# A minibinder against a DUF538 domain-containing protein

The target is a DUF538 domain-containing protein from Pentapetalae.

Target sequence: MSPITPEIRACAEILTGDAICKEKTKSLLKEYDLPDGLLPAEDIEELGYVKDTGFMWVKQKKDIVHKFEKVGKQVSYASEVTGYLEKCKIKKLTGVKSKEVLIWISLTEIYVENPTAEKITMKTPAGISKSFPKSAFEA

Starting binder sequence: QLWLVRVEVLDVEDPREVMFEVRRIRRKFAGNKGVADIDFLKEPGNIIVISLIIRDVRAMREVLYEVFRTFRSRGYRLRVIIMLYHQ

Backbone model:
Amino acid sequence: MSPITPEIRACAEILTGDAICKEKTKSLLKEYDLPDGLLPAEDIEELGYVKDTGFMWVKQKKDIVHKFEKVGKQVSYASEVTGYLEKCKIKKLTGVKSKEVLIWISLTEIYVENPTAEKITMKTPAGISKSFPKSAFEA
Amino acid sequence: QLWLVRVEVLDVEDPREVMFEVRRIRRKFAGNKGVADIDFLKEPGNIIVISLIIRDVRAMREVLYEVFRTFRSRGYRLRVIIMLYHQ
């Protein structure tokens, strides 16, 4: 079931238009001290943001796989990505998977220790956690 | 100790059918403490990859039995790769 309910939509700032949504996504990530290339969505149809809770979503035309060349990491982004933003962190993340060895593992939380940290950490529900240079995820 | 298991469902004509069955299997094992995760993703070449993260061998056998029972009865070919995860 999608976590985007009518009640949540009523409380959200909702934007449409690919270019507008891409710029808002980058600015939201920066506002929370996260690298601005962390959610490299394509053909964004809708962006939602609830300021009071930090809940956000990005709806894009189709699932994509993005390769972060600096770290050689493939990350899958579903057509609907959701999460809760807070300073230095996005938690309860859905719709994002990292390729580990030969399988795709969902990411549930991504964070940096503080705004000037050099490393970013990605967590899974299975207790697997990996850190990378934060710069690999900047646009 | 974690086991990473890649199950490839090959020659998928209707990805919706496979995705539906994988979600059912995920629900069946939701309370099994030996199963850390069951997920899936489409890959190029008409393949759906079922990704399993397993904590013990008994859970692995139970999930793989259900996967094989489900998809072989529908005529799908499967390929399985089992990997040990080192932390």

All structures and binding effects described here are computed, and none has been measured.

## Around target Val101 to Trp104

The first mutant combines Leu41→Met and Ser51→Leu. Binder Leu41, on strand 2, rests against target Ser76 and Trp104. Binder Ser51, on strand 3, touches target Ile103 and hydrogen-bonds to the Trp104 backbone. Once these replacements are made, the predicted interaction is severely undermined. No reliable bound arrangement emerges, perhaps because leucine cannot supply serine's hydrogen bond, though either change could be responsible. The starting design remains the current lead.

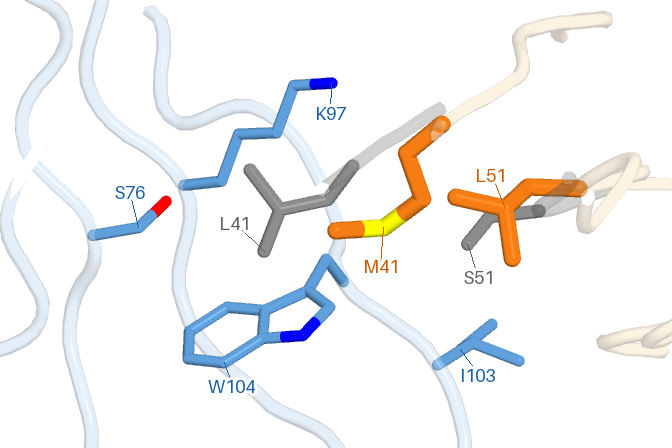
Ser51→Leu and Leu41→Met near target Ser76, Lys97, Ile103 and Trp104, with old side chains gray, new ones orange and target residues blue. The close-ups each come from a single predicted structure, whose polar contacts are dashed; the text follows the consensus of the predictions, so the two can differ.

Ile81→Phe alters a binder strand 4 residue that lies against target Leu102. Computed for this replacement: essentially unaltered binding. The ring meets the same leucine, so the extra bulk seems to add little, and Ile81 stays.

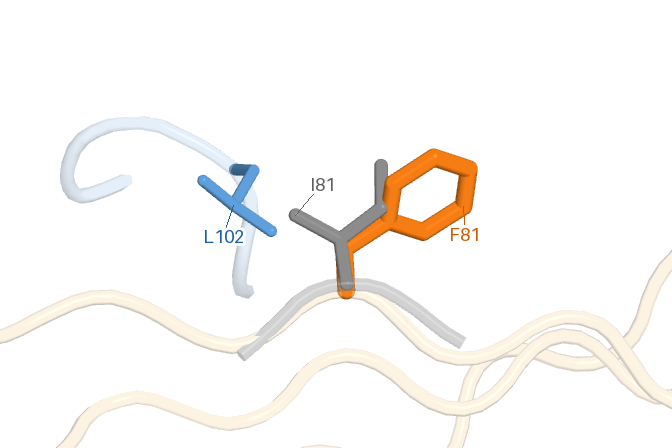
Ile81→Phe beside target Leu102.

Ser51→Val removes the hydroxyl bonded to the target's Trp104 backbone, while Tyr85→Trp enlarges a strand 4 ring touching target Ile128. Relative to the current lead, predicted binding deteriorates sharply. The binder cannot be placed with confidence, and the pair is dropped. The missing hydroxyl is again a suspect, but so is the larger ring.

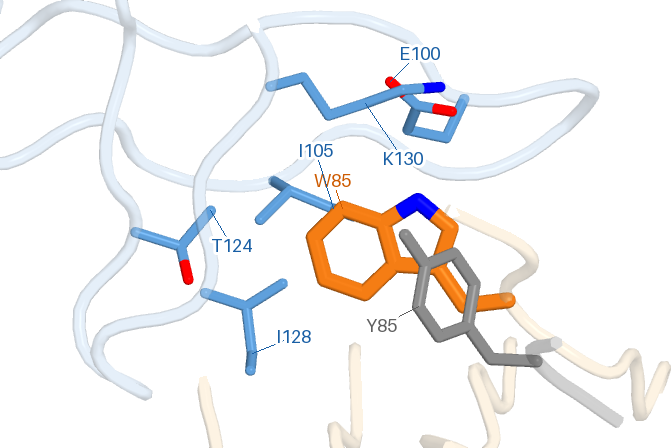
Tyr85→Trp with target Glu100, Ile105, Thr124, Ile128 and Lys130.

Ile81→Arg and Met83→Val both fall on binder strand 4. Each old residue contacts Leu102 in a target loop, and the methionine also reaches target Val101. Once both are made, the modelled interaction is strengthened, and this mutant becomes the current lead. Binder Val83 keeps the contact with target Leu102, which Arg81 only grazes. These contacts do not explain the gain, and neither replacement can be credited alone.

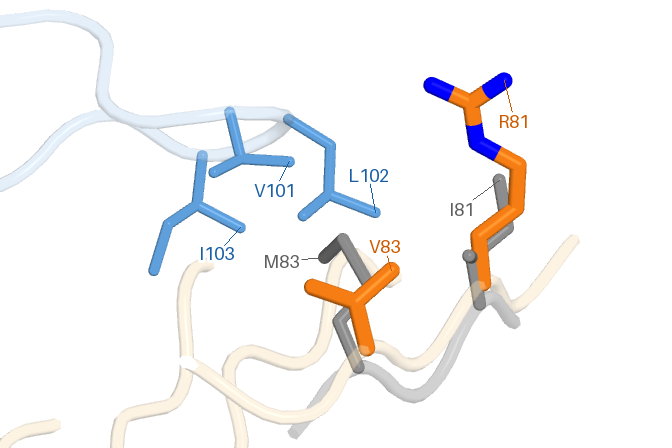
Met83→Val and Ile81→Arg with target Val101, Leu102 and Ile103.

## Target Ile105, Ile128 and the surface near Lys97

Leu4→Ile changes a binder strand 1 residue touching target Val101 and Ile103, and Ile53→Phe changes a strand 3 residue touching target Ile105 and Ala126. Computed for the pair: much weaker binding, so neither is kept. The complex has no dependable geometry. Both side chains remain hydrophobic, which suggests a problem of shape, from either the shifted branch or the bulky ring.

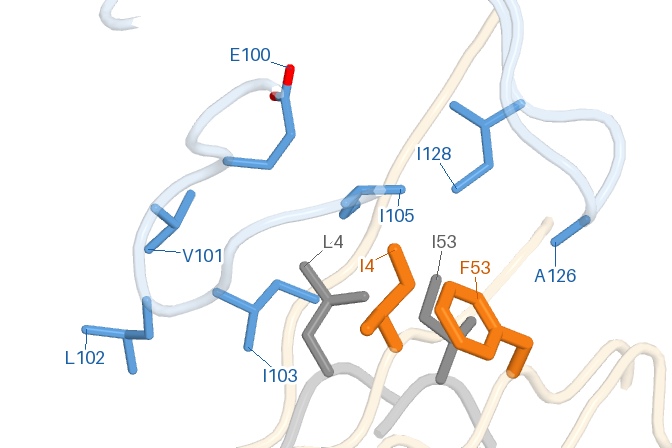
Leu4→Ile and Ile53→Phe among target residues including Val101, Ile103, Ile105 and Ala126.

Asp39→Glu lengthens a binder strand 2 acid that lies against target Lys97, forms a salt bridge with it and hydrogen-bonds to target Ser106. Relative to the current lead, predicted binding persists about unchanged. Glutamate keeps the packing and hydrogen bond without the salt bridge, suggesting that the bridge is not decisive. Asp39 is retained.

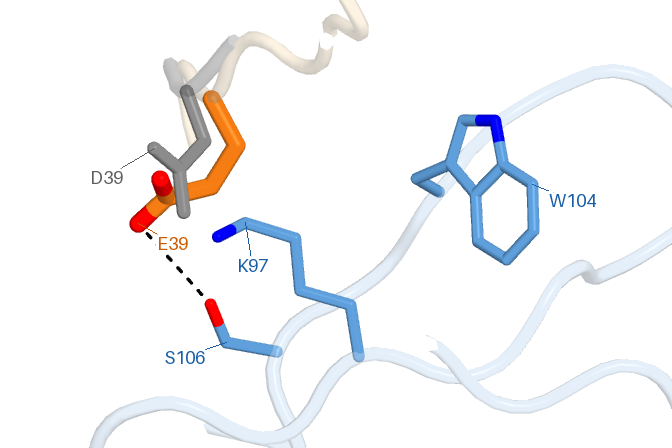
Asp39→Glu with target Lys97, Trp104 and Ser106.

Leu41→Trp and Ser51→Val replace the leucine against target Ser76 and Trp104 and the serine bonded to the Trp104 backbone. Once they are made, the expected interaction is badly undermined, and the current lead stands. No convincing complex forms. Loss of the serine may again be the cause, although tryptophan could also crowd its site.

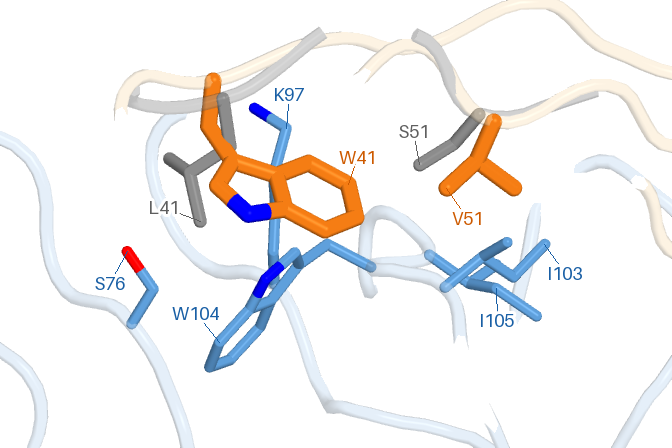
Leu41→Trp and Ser51→Val overlaid on the earlier design's pose, with target Ser76, Lys97, Ile103, Trp104 and Ile105.

The next mutant carries Leu2→Tyr and Ile53→Leu. Binder Leu2, on strand 1, touches target Ile128, and binder Ile53 touches target Ile105 and Ala126. Computed for this mutant: tighter binding, making it the current lead. Tyr2 spans target Ala126 and Ile128, while Leu53 meets target Ile105 and Ile128. Binder Ser51 also gains packing against target Trp104, and binder Gln87 against target Ile128. Fuller coverage of this nonpolar surface plausibly helps, though the two replacements' shares are unknown.

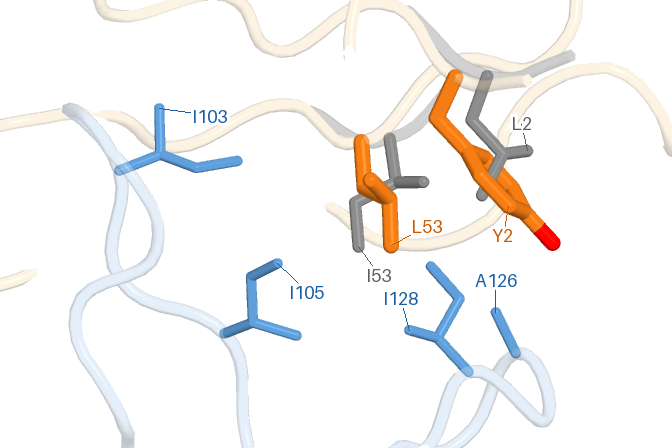
Ile53→Leu and Leu2→Tyr with target Ile103, Ile105, Ala126 and Ile128.

Phe40→Val and Glu43→Leu lie on binder strand 2, where the phenylalanine brushes target Lys97 and the glutamate hydrogen-bonds to target Trp104. Relative to the current lead, modelled binding deteriorates greatly, and both are discarded. Val40 still brushes the lysine, but Leu43 only skims the tryptophan. The contacts of binder Tyr2 with target Ala126 and of binder Ser51 packing against Trp104 also lapse. Leucine's inability to accept the hydrogen bond is a likely contributor.

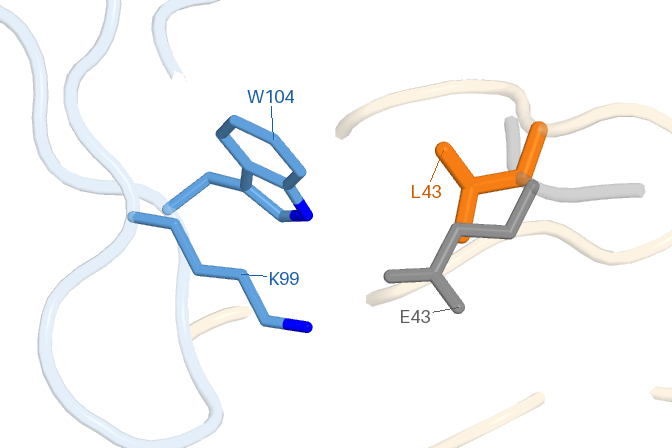
Glu43→Leu beside target Lys99 and Trp104.

Asp37→Ser shortens a binder strand 2 residue in faint contact with target Ile105 and Ser106, and Leu53→Ile reverts the residue against target Ile105 and Ile128. Once both are made, the predicted interaction is undermined, so the current lead stays. Ser37 has no stable partner. Ile53 adds target Ala126, and binder Gln87 bonds to the target's Ser129 backbone, but binder Tyr2 and Ser51 stop packing against target Ala126 and Trp104, respectively. Those losses may outweigh the additions.

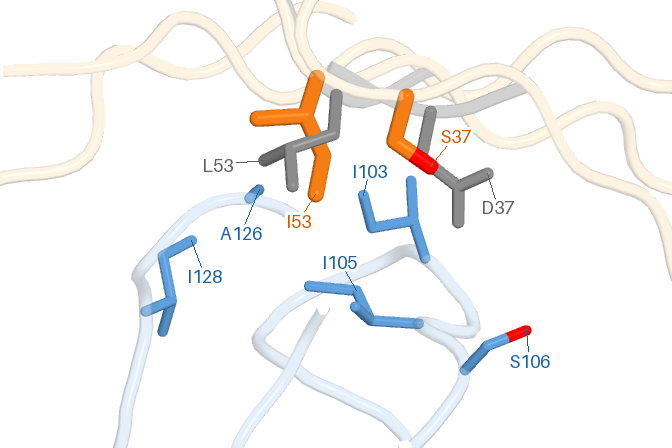
Leu53→Ile and Asp37→Ser with target Ile103, Ile105, Ser106, Ala126 and Ile128.

## Binder strand 1 and the target's Leu102 loop

Leu4→Ile is now paired with Ser51→Thr. Binder Leu4 lies across target Val101, Leu102 and Ile103, while Ser51 sits against target Ile103 and Trp104 with its backbone hydrogen bond. Computed for the pair: far weaker binding, and neither is adopted. The binder's placement is uncertain. Threonine retains a hydroxyl, so its added methyl may not fit, or the fault may lie with isoleucine at position 4.

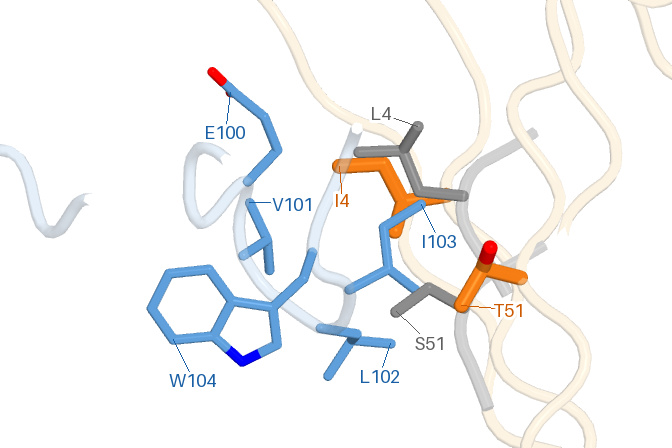
Leu4→Ile and Ser51→Thr with target Glu100 through Trp104.

Arg6→Trp comes with Leu53→Met. Binder Arg6, on strand 1, lies along target Leu102 and hydrogen-bonds to its backbone, despite the nearby positive charge of target Lys99. Binder Leu53 contacts target Ile105 and Ile128. Relative to the current lead, predicted binding deteriorates steeply, and the mutant is set aside. No trustworthy pose remains, possibly because a rigid indole cannot reproduce arginine's reach to the backbone.

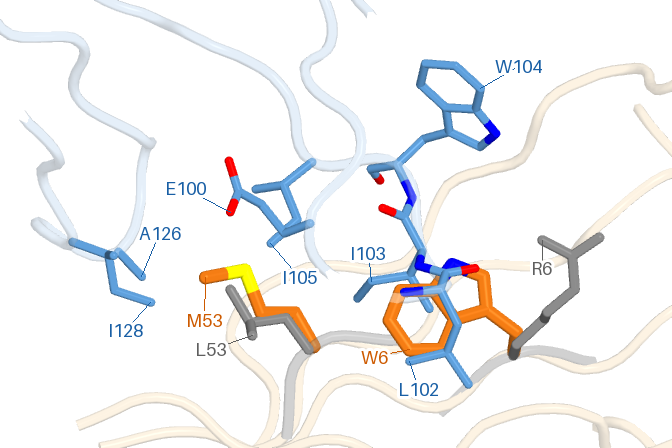
Arg6→Trp and Leu53→Met overlaid on the earlier design's pose, with target residues including Leu102, Ile105 and Ile128.

Another mutant joins Arg6→Trp, at the same contact with target Leu102, to Ala36→Leu, at a strand 2 position that just reaches target Ala126. Once these are made, the modelled interaction is heavily undermined, leaving the current lead in place. Again the complex is unresolved. The shared arginine replacement is a natural suspect, though neither pair isolates it.

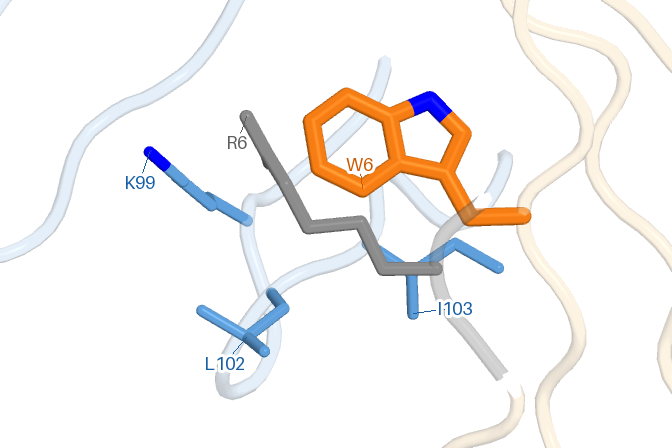
Arg6→Trp with target Lys99, Leu102 and Ile103.

## Along target Lys97 to Ser106

Leu41→Gln puts an amide where the binder's leucine rests against target Ser76 and Trp104. Computed for this replacement: weaker binding, so Leu41 stays. Glutamine still touches the tryptophan and hydrogen-bonds to target Ser76 and Lys97. The binder's Phe40 backbone also bonds to that lysine, while binder Asp39 stops packing against it. The new bonds probably fail to repay the cost of taking polar groups out of water.

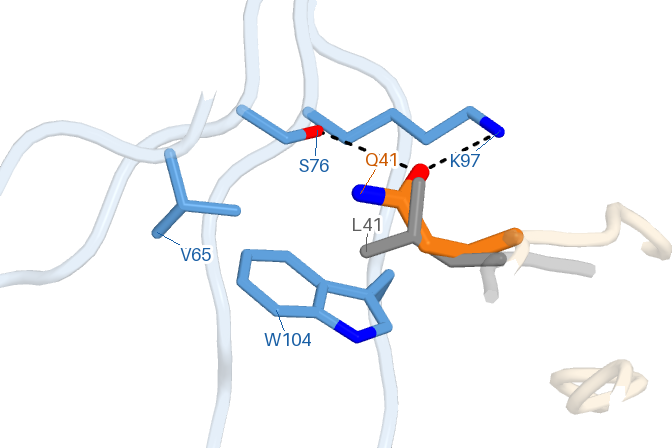
Leu41→Gln with target Val65, Ser76, Lys97 and Trp104.

Glu43→Val, made alone, replaces the binder acid that hydrogen-bonds to target Trp104. Relative to the current lead, expected binding deteriorates drastically, and Glu43 is kept. Valine makes no lasting target contact. Together with the earlier leucine mutant, this suggests that the position needs both reach and a hydrogen-bond acceptor.

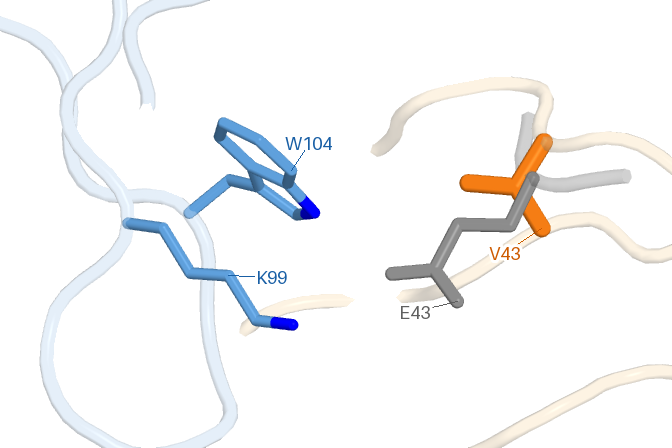
Glu43→Val beside target Lys99 and Trp104.

Arg6→Leu, also alone, replaces the binder side chain that touches target Leu102 and bonds to its backbone. Once it is made, the predicted interaction is severely undermined, and Arg6 stays. The binder finds no well-defined position. The arginine's hydrogen bond and packing appear to be worth more than any relief from repulsion by target Lys99.

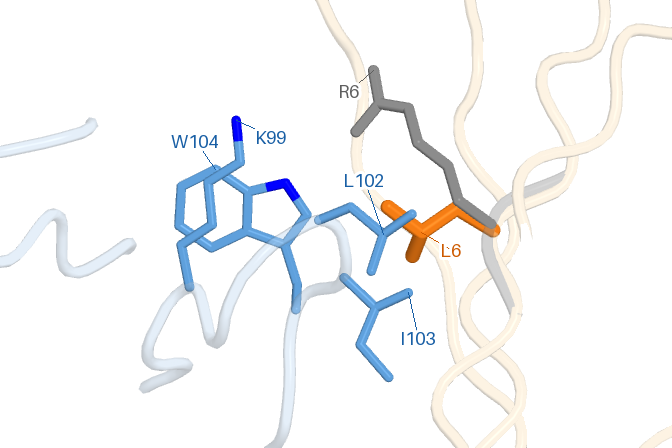
Arg6→Leu overlaid on the earlier design's pose, with target Lys99, Leu102, Ile103 and Trp104.

Arg6→Glu reverses the charge beside target Lys99 and Leu102, while Arg55→Tyr changes a binder loop residue that grazes target Ala126. Computed for the pair: much weaker binding, and neither is carried forward. No credible bound structure results. Glutamate might attract the lysine, but it cannot donate a hydrogen bond to a backbone carbonyl, which may explain why it fares like the other position 6 mutants.

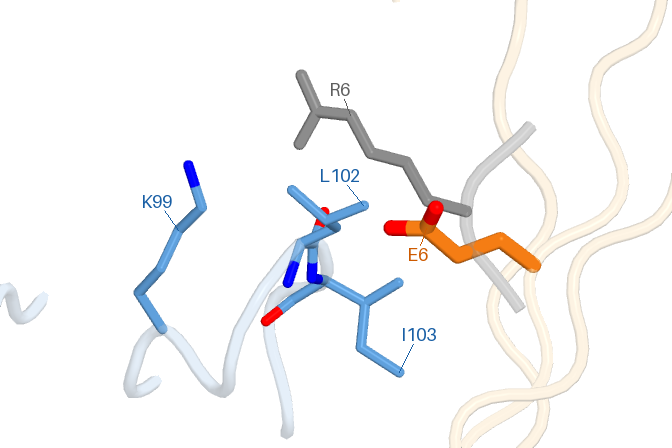
Arg6→Glu with target Lys99, Leu102 and Ile103.

Asp37→Ser and Leu41→Asp replace the binder acid that skims target Ile105 and Ser106 and the leucine against target Ser76 and Trp104. Relative to the current lead, predicted binding deteriorates, and the pair is dropped. Ser37 only brushes target Ile105. Asp41 forms a salt bridge with target Lys97, which also bonds to the binder's Phe40 backbone. However, target Trp104 loses its hydrogen bond to binder Glu43 and its packing with positions 41 and 51. The new charge pair seems a poor trade for that hold on the tryptophan.

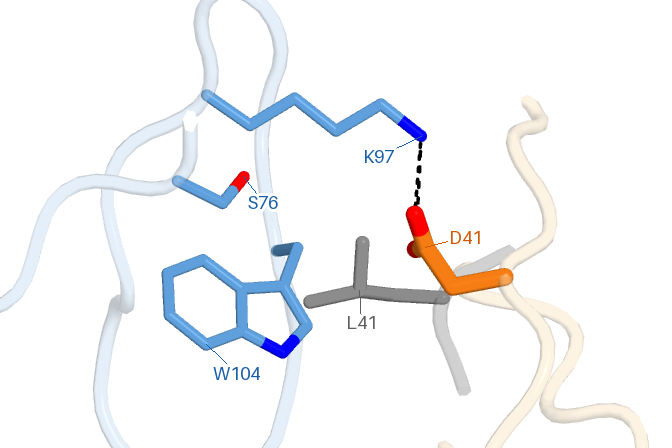
Leu41→Asp with target Ser76, Lys97 and Trp104.

Asp37→Tyr changes the same binder acid at the fringe of target Ile105 and Ser106. Once it is made, the predicted interaction is greatly strengthened, and this mutant becomes the current lead. Tyr37 lies against target Ile105, Ser106 and Pro125, and hydrogen-bonds to the Ser106 side chain and the backbone of Trp104 and Ser106. In exchange, binder Tyr2 leaves target Ala126, binder Leu53 leaves target Ile105, and binder Asp39 loses its bond to target Ser106. Tyrosine probably fills space that aspartate and serine are too short to occupy, combining nonpolar burial with hydrogen bonding.

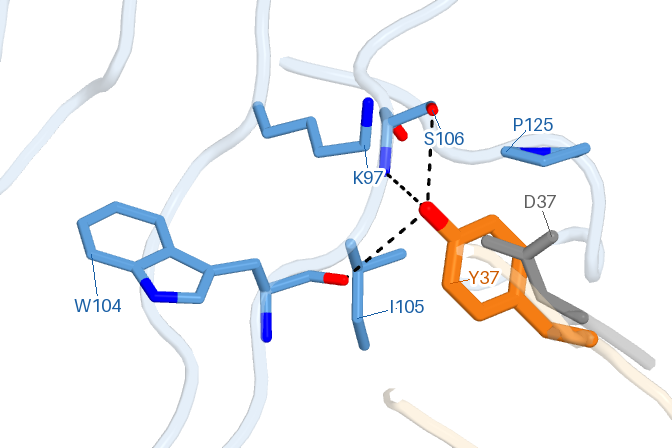
Asp37→Tyr with target Lys97, Trp104, Ile105, Ser106 and Pro125.

## The whole interface

The best design overall carries Leu2→Tyr, Asp37→Tyr, Ile53→Leu, Ile81→Arg and Met83→Val. It is predicted to bind far better than the starting design, with a confidently modelled interface.

Final binder sequence: QYWLVRVEVLDVEDPREVMFEVRRIRRKFAGNKGVAYIDFLKEPGNIIVISLLIRDVRAMREVLYEVFRTFRSRGYRLRVRIVLYHQ

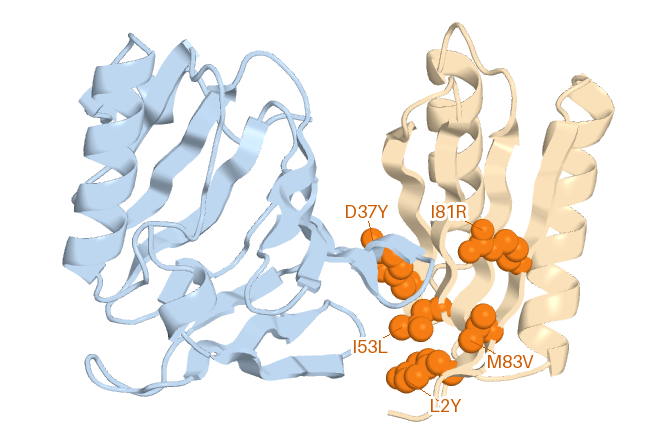
The final complex, with the target pale blue, the binder pale orange and side chains that differ from the start as orange spheres.

The predictions favor a binder that hydrogen-bonds to the target's backbone from Leu102 to Ser106 and covers the nonpolar side chains nearby. On the binder, that means a long donor at Arg6, a small hydroxyl at Ser51 and a hydrogen-bonding aromatic at Tyr37, the one gain traced to a single replacement. Target Trp104 is best served by hydrophobic binder Leu41 and the acceptor Glu43. Binder Leu4, Val83 and Tyr85 supply nonpolar cover for the target's Val101–Leu102 loop, and binder Tyr2 covers target Ile128. Binder position 39 accepts either acid, and position 81 appears tolerant.

The predictions disfavor replacing binder Arg6, making position 43 hydrophobic, or making position 41 polar, even when that adds hydrogen bonds. They also argue against enlarging binder Ser51 or placing isoleucine at position 4, although those replacements appear only alongside others.